Scientist: Here are the two sequences we start from.
Target, a PqqD family protein from Microbacterium: MSIGVAPSVGVEIADDAVYAAALPDGPIIVLRDSAQLIWQEAVGRERDQAIAAIAGLTGEAEGAISGPFHAFVDELVALGLLRED
Starting design, an antibody Fv made of VH and VL: VH: DVQLQESGPSLVKPSQTLSLTCSVTGDSITSNLWSWIRKFPGNRLEYMGYVRPSGGTVYNPSLKSRISITRDTSKNQYYLDLNSVTTEDTATYYCANGVFLYWGQGTLVTVSA VL: DIVLTQSPATLSVTPGNSVSLSCRASQSVEFMLHWYQQKSHESPRLLIKAATQRVSGIPSRFSGSGSGTDFTLSINSVETEDFGMYFCQQGFTESRTFGGGTKLEIK

Backbone model:
């Protein structure tokens, strides 16, 4: 399954953050640092592919990335900001 | 609207497996995370685990190899199995979705000899 | 393992007064902190998600604030239907830990 932005969620990607909001009236969630990286590498990818990409970018072992990655993506799915197909 | 309903036995003997069913109407169990939570006597809540849209599962480390969550997408049901129960597993068990917007009514399970 | 510490354990209040309930995390959970109300013989009810987002249908007298490790649920002008248990819950780690709860009771 591939990770995508949930329906009716607006996203703006800036240099130092991702801004996401459920439209029209949801509050803006600001993702910085590791949260920003996870969002940007996850959208459009399967989880394993995203974890491998993050490992390549950061030099961290996939085993150190996978737990935090999964917990973050799961929470954003639960919050209605991401979805998986 | 989305409704969740727990079902299963109200009494389980020590060392047996506690098995519960959550029946869901009004939404697909592949649409979000679907969870099991329990409330102990004394008002303590414990998150037990959940199943993802993909069918993958995540469990609270405190429950480790004792817990199994499965689902049947054709019945729109998901299940809890908790192995090797003791009296300390006596609790009200809830099913819930997402960031727990919808909860079942809860079912009290007593573990007693 | 993240511990959520809620204080006070019990809060006695006269209806009409305002209160604040505290939830402190042992390490940062960023914005992934949720607040629930549970009245006697009912299932928990989500009030605030993601630290500050009041859920549709929740009265405006409820508000959430904080990020990282320190979070507050505020209830302006407490009403009699507000008495019960209040729990915070983190979604940052797989354990998705609940706090121990604050009991809001009539003074």
Where does the binder sit, and how far can we trust the picture?

Colleague: Everything here, structures and binding outcomes alike, is computed; none of it is measured. Residues are numbered sequentially along each chain. The target offers a strand, Ile29 to Leu31, beside helical residues including Phe72, Asp74, Glu75, Leu76, Ala78 and Leu79. That makes a greasy surface with two acidic spots. In the starting model, VH lies over Asp74 and Ala78: its Tyr50 hydrogen-bonds to Asp74, and its Arg52 forms a salt bridge there. VL covers the strand with Phe31 and reaches Glu75 with His34 and Arg96.

Scientist: Round one combines L33F in VH with Q53N + G91I in VL. How does predicted affinity change?

Colleague: Predicted affinity falls, so the starting design stays the current lead. In it, VH Leu33 (CDR-H1) packs against target Asp74 and Ala78, VL Gln53 (CDR-L2) rests on Pro27, and VL Gly91 (CDR-L3) just grazes Ala71 and Glu75. With the swaps, the model settles on no reliable arrangement, so the new contacts can't be read. Added bulk at VH 33 and VL 91 may crowd the surface, but the three swaps can't be separated.

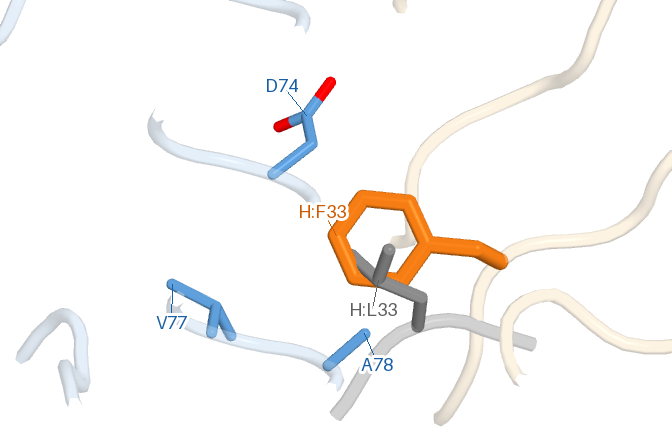
VH L33F near target Asp74, Val77 and Ala78, with the old side chain in gray, the new one in orange and the target in blue. Throughout, dashed lines are the polar contacts of just the one model drawn; the text follows the consensus of the predictions, so the two can differ.

Scientist: Next, L33K + V58E in VH and F92I in VL. Assume they go in together: is binding predicted to drop?

Colleague: Yes, it's predicted to drop, and the current lead is unchanged. VH Leu33 gives up a greasy side chain that packs on Asp74 and Ala78. VH Val58 (CDR-H2) and VL Phe92 (CDR-L3) start with only slight contact, to Asp74 and Ala71. Again no trustworthy pose emerges. One plausible cost is the negative charge of VH Glu58 close to the target's Asp74, though nothing here isolates it.

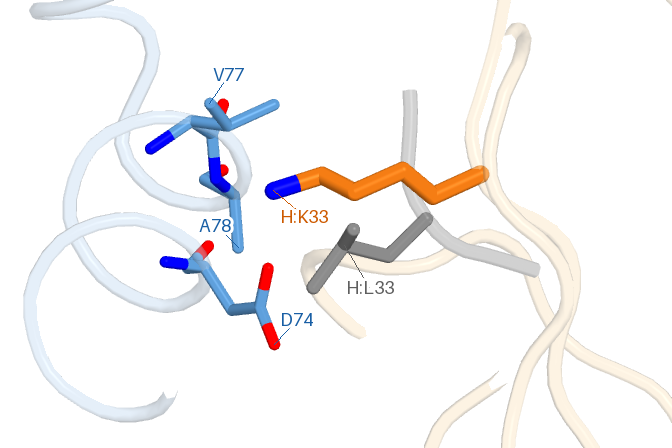
VH L33K laid onto the earlier design's pose, with target Asp74, Val77 and Ala78.

Scientist: Round three is Y50F + G98Q in VH with F92Y in VL. Is this variant going to bind worse?

Colleague: Yes, worse, by prediction; the current lead stands. VH Tyr50, in CDR-H2, both packs on target Asp74 and hydrogen-bonds to it. Phe50 keeps the packing but has no hydroxyl, and the hydrogen bond disappears. VH Gln98 and VL Tyr92 touch Ala78 and Ala71 as lightly as the residues they replace. The lost hydrogen bond is therefore the likeliest cause, though Y50F isn't tested alone.

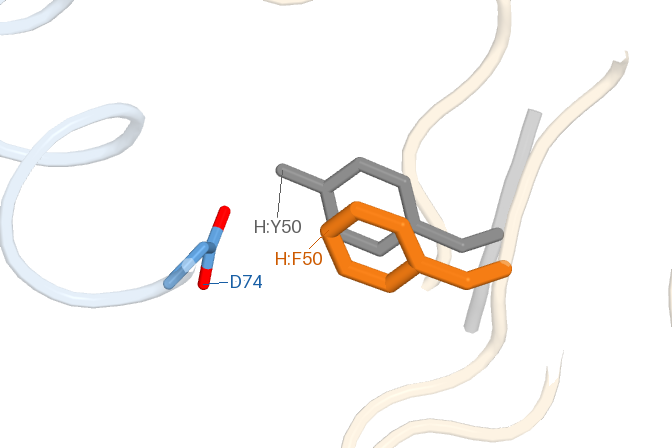
VH Y50F beside target Asp74.

Scientist: Now a single swap in VL, H34M. What does it do to the predicted favourability of binding?

Colleague: It goes down, by a large margin, so H34M isn't carried forward. VL His34, in CDR-L1, hydrogen-bonds to target Glu75. Methionine's side chain is nonpolar and can't be expected to replace that bond. The variant's pose is too uncertain to show what Met34 touches instead.

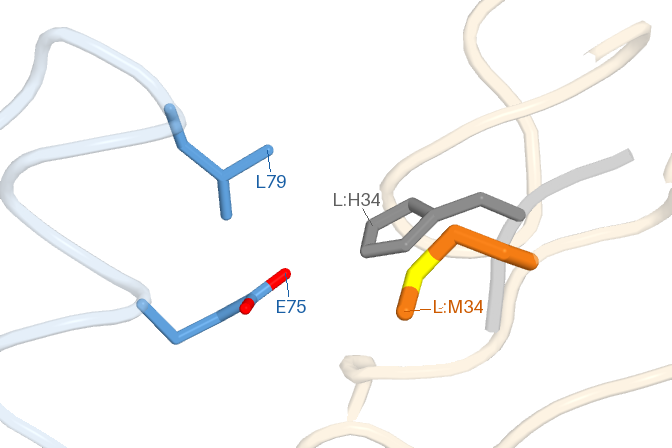
VL H34M near target Glu75 and Leu79.

Scientist: V99Y in VH, then. How does it alter the way the binder is predicted to recognise the target?

Colleague: Predicted recognition improves, and V99Y becomes the current lead. VH Val99, in CDR-H3, packs on target Ala78 and Leu79; Tyr99 keeps only Ala78. But the whole pose shifts. VL Phe31 picks up Leu79 and Leu81, and VL Glu94 reaches Pro68, while VH Leu33 lets go of Ala78. The gain may come from the wider greasy contact of VL Phe31 rather than from Tyr99 itself.

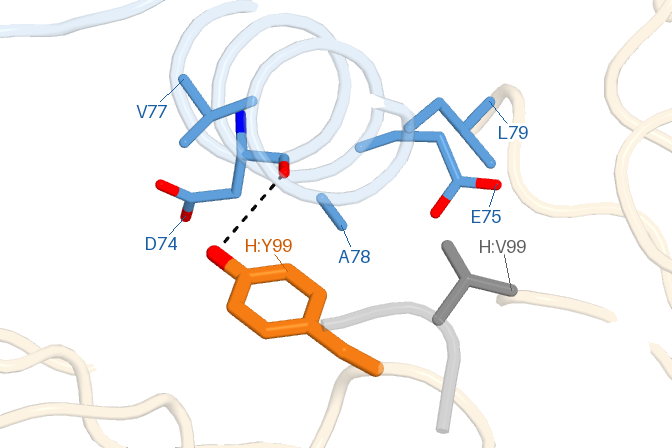
VH V99Y with target Asp74, Glu75, Val77, Ala78 and Leu79.

Scientist: On that lead, M32L in VL. Does it improve predicted binding, or is it a liability?

Colleague: It improves predicted binding and is carried forward. VL Met32, in CDR-L1, packs on target Phe72, Glu75 and Leu76. Leu32 keeps the first two and loses Leu76. Both side chains are greasy and similar in size, so the contacts don't explain the gain.

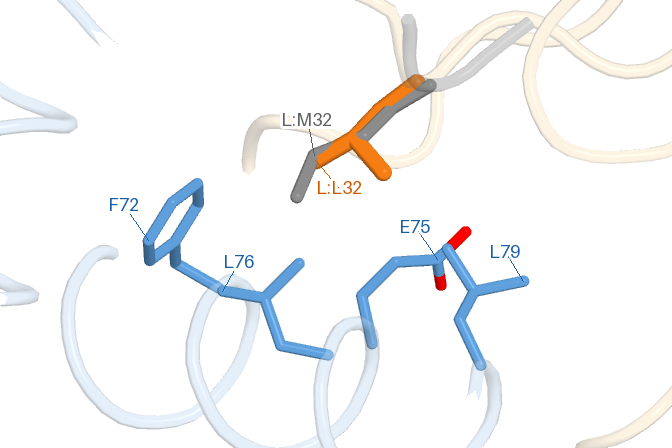
VL M32L among target Phe72, Glu75, Leu76 and Leu79.

Scientist: G91A in VL, this time alone. What happens to predicted affinity?

Colleague: Predicted affinity holds about steady, so the current lead keeps Gly91. The glycine only skims target Ala71 and Glu75, whereas Ala91 packs on Glu75. The added methyl group is small, which may be why it's tolerated without clear benefit.

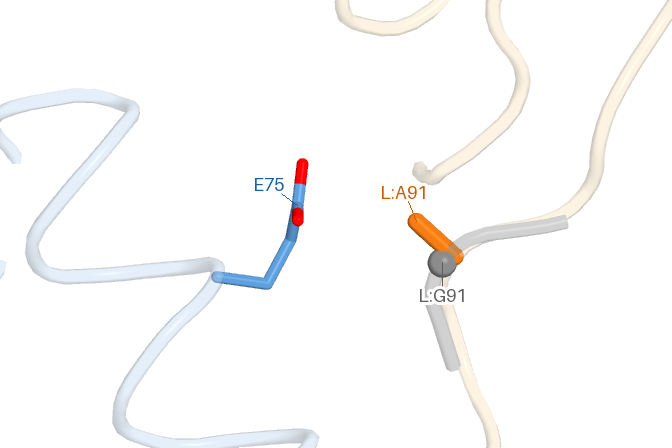
VL G91A beside target Glu75.

Scientist: Round eight puts Y50A in VH together with F31L + K49R in VL. Is binding predicted to drop?

Colleague: Yes, and steeply; the current lead remains. VH Ala50 makes no lasting contact, so both the packing and the hydrogen bond to target Asp74 are gone. VL Phe31 spans Ile29, Leu31, Leu76, Leu79 and Leu81, but Leu31 of VL merely brushes Val30. VL Arg49, a framework position, still packs on Leu79 as Lys49 does. The smaller side chains at VH 50 and VL 31 probably both cost something, but this round can't divide the blame.

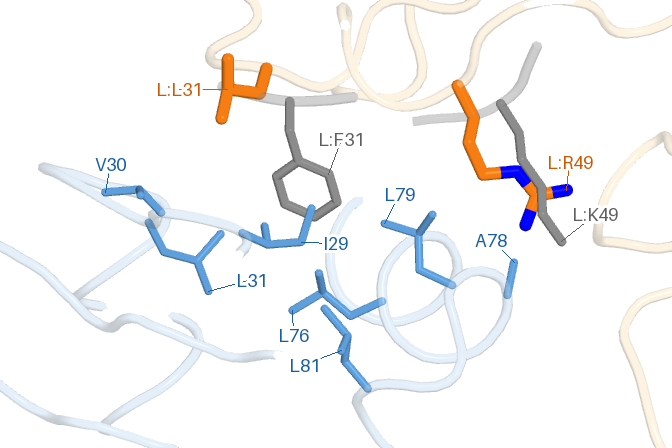
VL F31L and K49R with target Ile29, Val30, Leu31, Leu76, Ala78, Leu79 and Leu81.

Scientist: Back to VH position 33, with L33I on its own. Is it going to bind the target worse?

Colleague: No, about equally, according to the prediction, and the current lead keeps Leu33. Leucine and isoleucine both pack on target Asp74 here. They are equally greasy and nearly the same size, which fits the level result.

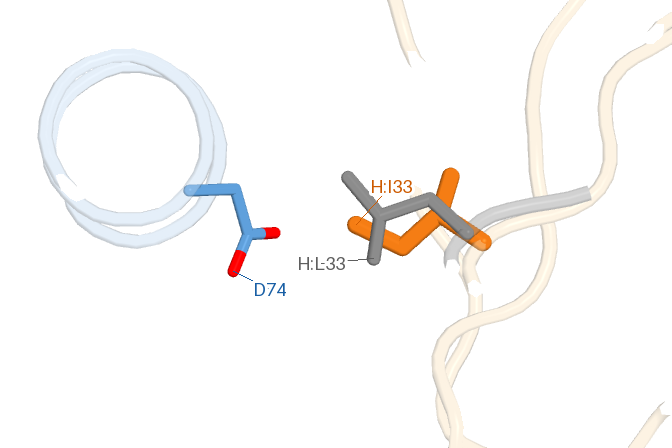
VH L33I beside target Asp74.

Scientist: And H34W in VL? How is the predicted favourability of binding affected?

Colleague: It goes down a long way, so His34 stays in the current lead. Trp34 packs on target Glu75 and Leu79, yet the hydrogen bond to Glu75 is gone, and neighbouring VL Leu32 loses its own contact with Glu75. As with H34M, losing that polar link is the likely problem; extra aromatic packing doesn't compensate.

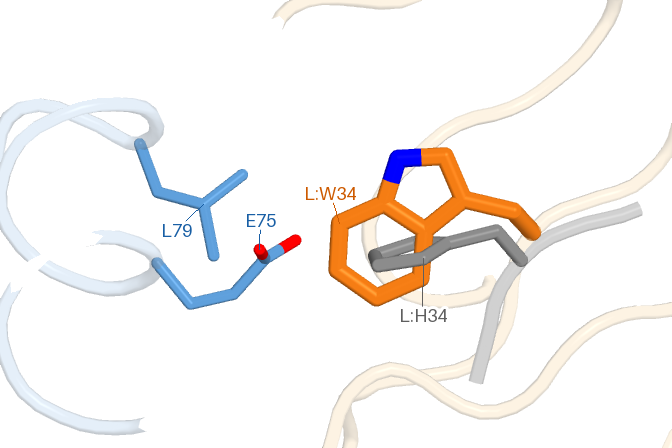
VL H34W near target Glu75 and Leu79.

Scientist: Round eleven takes VH Y99V + L101E together with VL G91A. Does predicted recognition change?

Colleague: It improves, and all three swaps enter the current lead, returning VH 99 to valine. Val99 packs on target Ala78, as Tyr99 does. VH residue 101, also in CDR-H3, has no steady target contact as either leucine or glutamate. VL Ala91 packs on Glu75, while VL Lys49 loses Leu79. G91A alone is roughly neutral in round seven, but the gain can't be assigned to any one swap, and the contacts don't account for it.

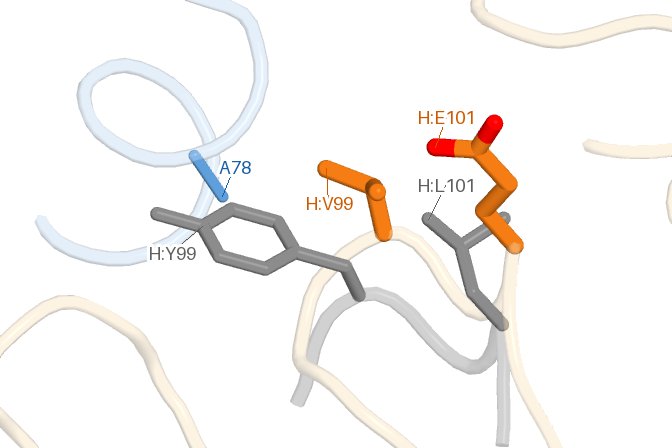
VH Y99V and L101E, with target Ala78.

Scientist: R52G in VH. An improvement, or a liability?

Colleague: It's a predicted liability, and the current lead keeps Arg52. That CDR-H2 arginine forms a salt bridge with target Asp74 and packs on Arg47, despite the like charge there. Gly52 has no side chain to do either. VH Val99 gains Leu79 and VL Glu30 gains Leu31, but these don't make up the loss. The missing salt bridge is the likely reason.

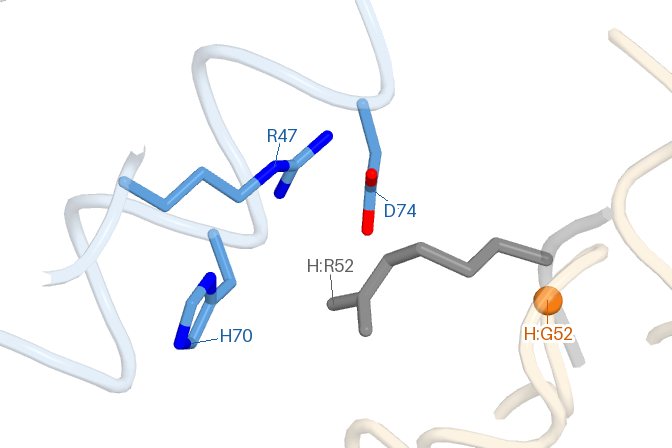
VH R52G with target Arg47, His70 and Asp74.

Scientist: F31L in VL, now by itself. Describe the change in predicted affinity.

Colleague: Predicted affinity falls sharply, and Phe31 stays in the current lead. This CDR-L1 phenylalanine packs across target Ile29, Leu31, Leu79 and Leu81; the leucine reaches only Pro27. VL Glu30 also loses its hydrogen bond to the backbone of Arg32. A smaller side chain without an aromatic ring probably can't cover this greasy patch.

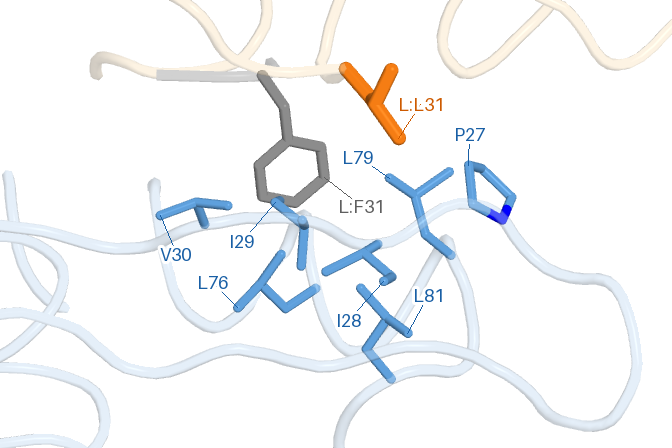
VL F31L with target Pro27, Ile28, Ile29, Val30, Leu76, Leu79 and Leu81.

Scientist: What about its neighbour, E30Q in VL? Would binding be predicted to drop?

Colleague: No, it's predicted to rise, and E30Q joins the current lead. Both Glu30 and Gln30 hydrogen-bond to the backbone of target Arg32 and pack on Ala35. The swap removes a negative charge while nearly preserving size, but the unchanged contacts don't show why that helps.

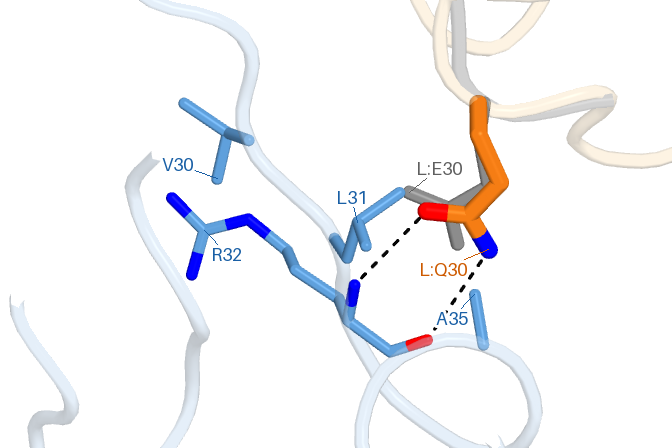
VL E30Q with target Val30, Leu31, Arg32 and Ala35.

Scientist: T93N in VL. Does this one bind worse?

Colleague: No, about equally, by prediction, so Thr93 stays. In CDR-L3, both the threonine and the asparagine only skim target Ala71. VL Phe92 loses its packing on Ala35, apparently at little cost. Swapping one small polar residue for another at the edge of contact plausibly matters little.

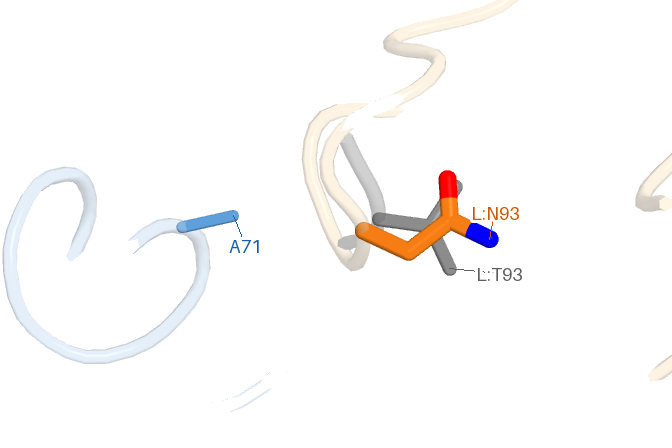
VL T93N beside target Ala71.

Scientist: Round sixteen joins R52I in VH with L32S + R96T in VL. What happens to the predicted favourability?

Colleague: It goes down heavily, and the current lead is kept. VH Arg52 salt-bridges target Asp74. VL Arg96, in CDR-L3, salt-bridges Glu75 and hydrogen-bonds to the backbone of Ala71. VL Leu32 packs on Phe72, Glu75 and Leu76. No dependable pose forms afterward. Neither Ile52 nor Thr96 carries a positive charge to pair with the acids, a likely contributor, but the shares can't be separated.

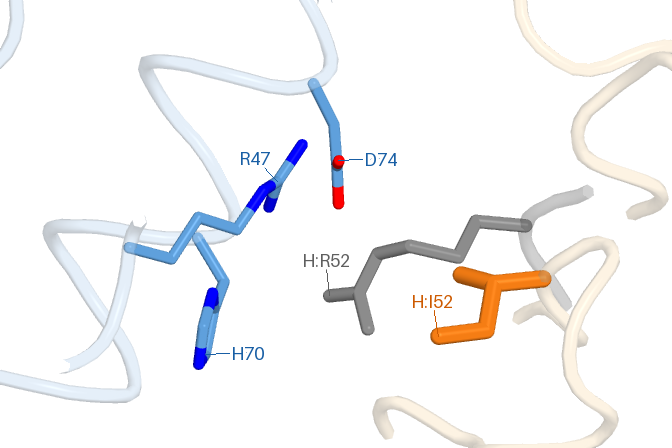
VH R52I laid onto the earlier design's pose, with target Arg47, His70 and Asp74.

Scientist: L32F in VL. How does it alter predicted recognition?

Colleague: Recognition worsens in the prediction, and Leu32 stays. Phe32 actually touches more: it keeps target Phe72, Glu75 and Leu76 and adds Leu31 and Leu79. Meanwhile VL Gln30 loses Ala35, and VL Phe31 loses Leu31 and Leu79. The larger ring probably displaces its neighbours.

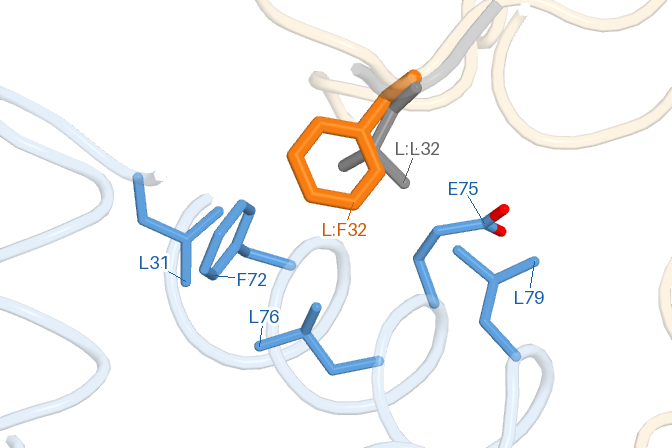
VL L32F among target Leu31, Phe72, Glu75, Leu76 and Leu79.

Scientist: And L32M, putting methionine back at that position?

Colleague: Neither a help nor a liability: it's predicted to be about neutral, and the current lead keeps Leu32. Met32 packs on the same target residues, Phe72, Glu75 and Leu76. M32L helps in round six, against an earlier background, so any preference for leucine seems to depend on its surroundings.

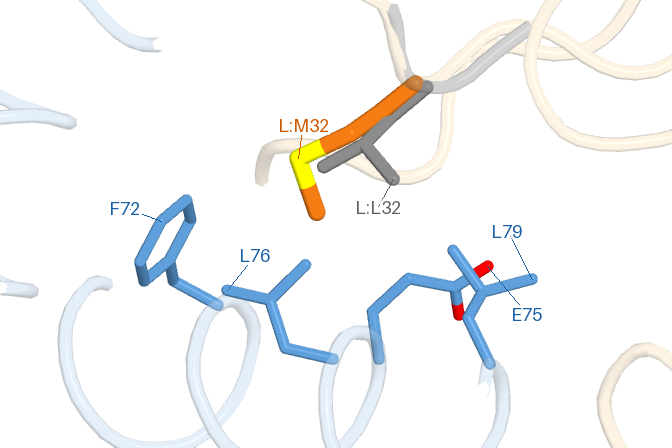
VL L32M with target Phe72, Glu75, Leu76 and Leu79.

Scientist: Which design comes out on top, then?

Colleague: The lead set in round fourteen. Relative to the start it carries L101E in VH and E30Q + M32L + G91A in VL, with VH 99 back at valine. It's predicted to bind far better than the starting design.
Best design, VH and VL: VH: DVQLQESGPSLVKPSQTLSLTCSVTGDSITSNLWSWIRKFPGNRLEYMGYVRPSGGTVYNPSLKSRISITRDTSKNQYYLDLNSVTTEDTATYYCANGVFEYWGQGTLVTVSA VL: DIVLTQSPATLSVTPGNSVSLSCRASQSVQFLLHWYQQKSHESPRLLIKAATQRVSGIPSRFSGSGSGTDFTLSINSVETEDFGMYFCQQAFTESRTFGGGTKLEIK

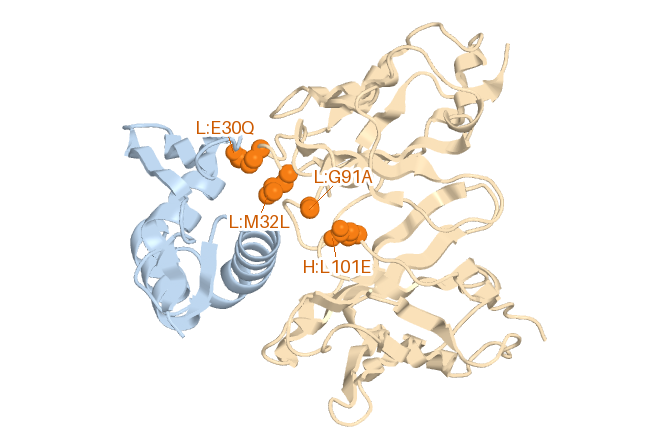
The whole final complex, target in pale blue and binder in pale orange, with the side chains that differ from the start as orange spheres.

Scientist: So what does this target want from a binder?

Colleague: The predictions favor polar anchors on the two acids and a greasy, well-fitted cover over the rest. On the VL side, position 34 wants histidine for Glu75: both methionine and tryptophan cost a lot. Position 31 wants phenylalanine across the strand and the nearby leucines; leucine is too little. Position 32 accepts leucine or methionine, but phenylalanine is too much. At position 30, glutamine is favored over glutamate, for reasons the contacts leave open.

On the VH side, position 52 wants arginine for Asp74, and glycine there is costly. Tyrosine at 50 looks valuable for its hydrogen bond to the same acid, and VL Arg96 for its salt bridge to Glu75, but both are changed only in mixed rounds. VH 33 takes leucine or isoleucine equally well; phenylalanine and lysine appear only in losing combinations. VH 99 works as valine or tyrosine, depending on the background, and VL 91 tolerates alanine.

What to avoid, then, is giving up a polar partner of Asp74 or Glu75 for greasy packing, shrinking VL Phe31, or judging a swap by its number of contacts alone: L32F gains contacts and is still predicted to bind worse.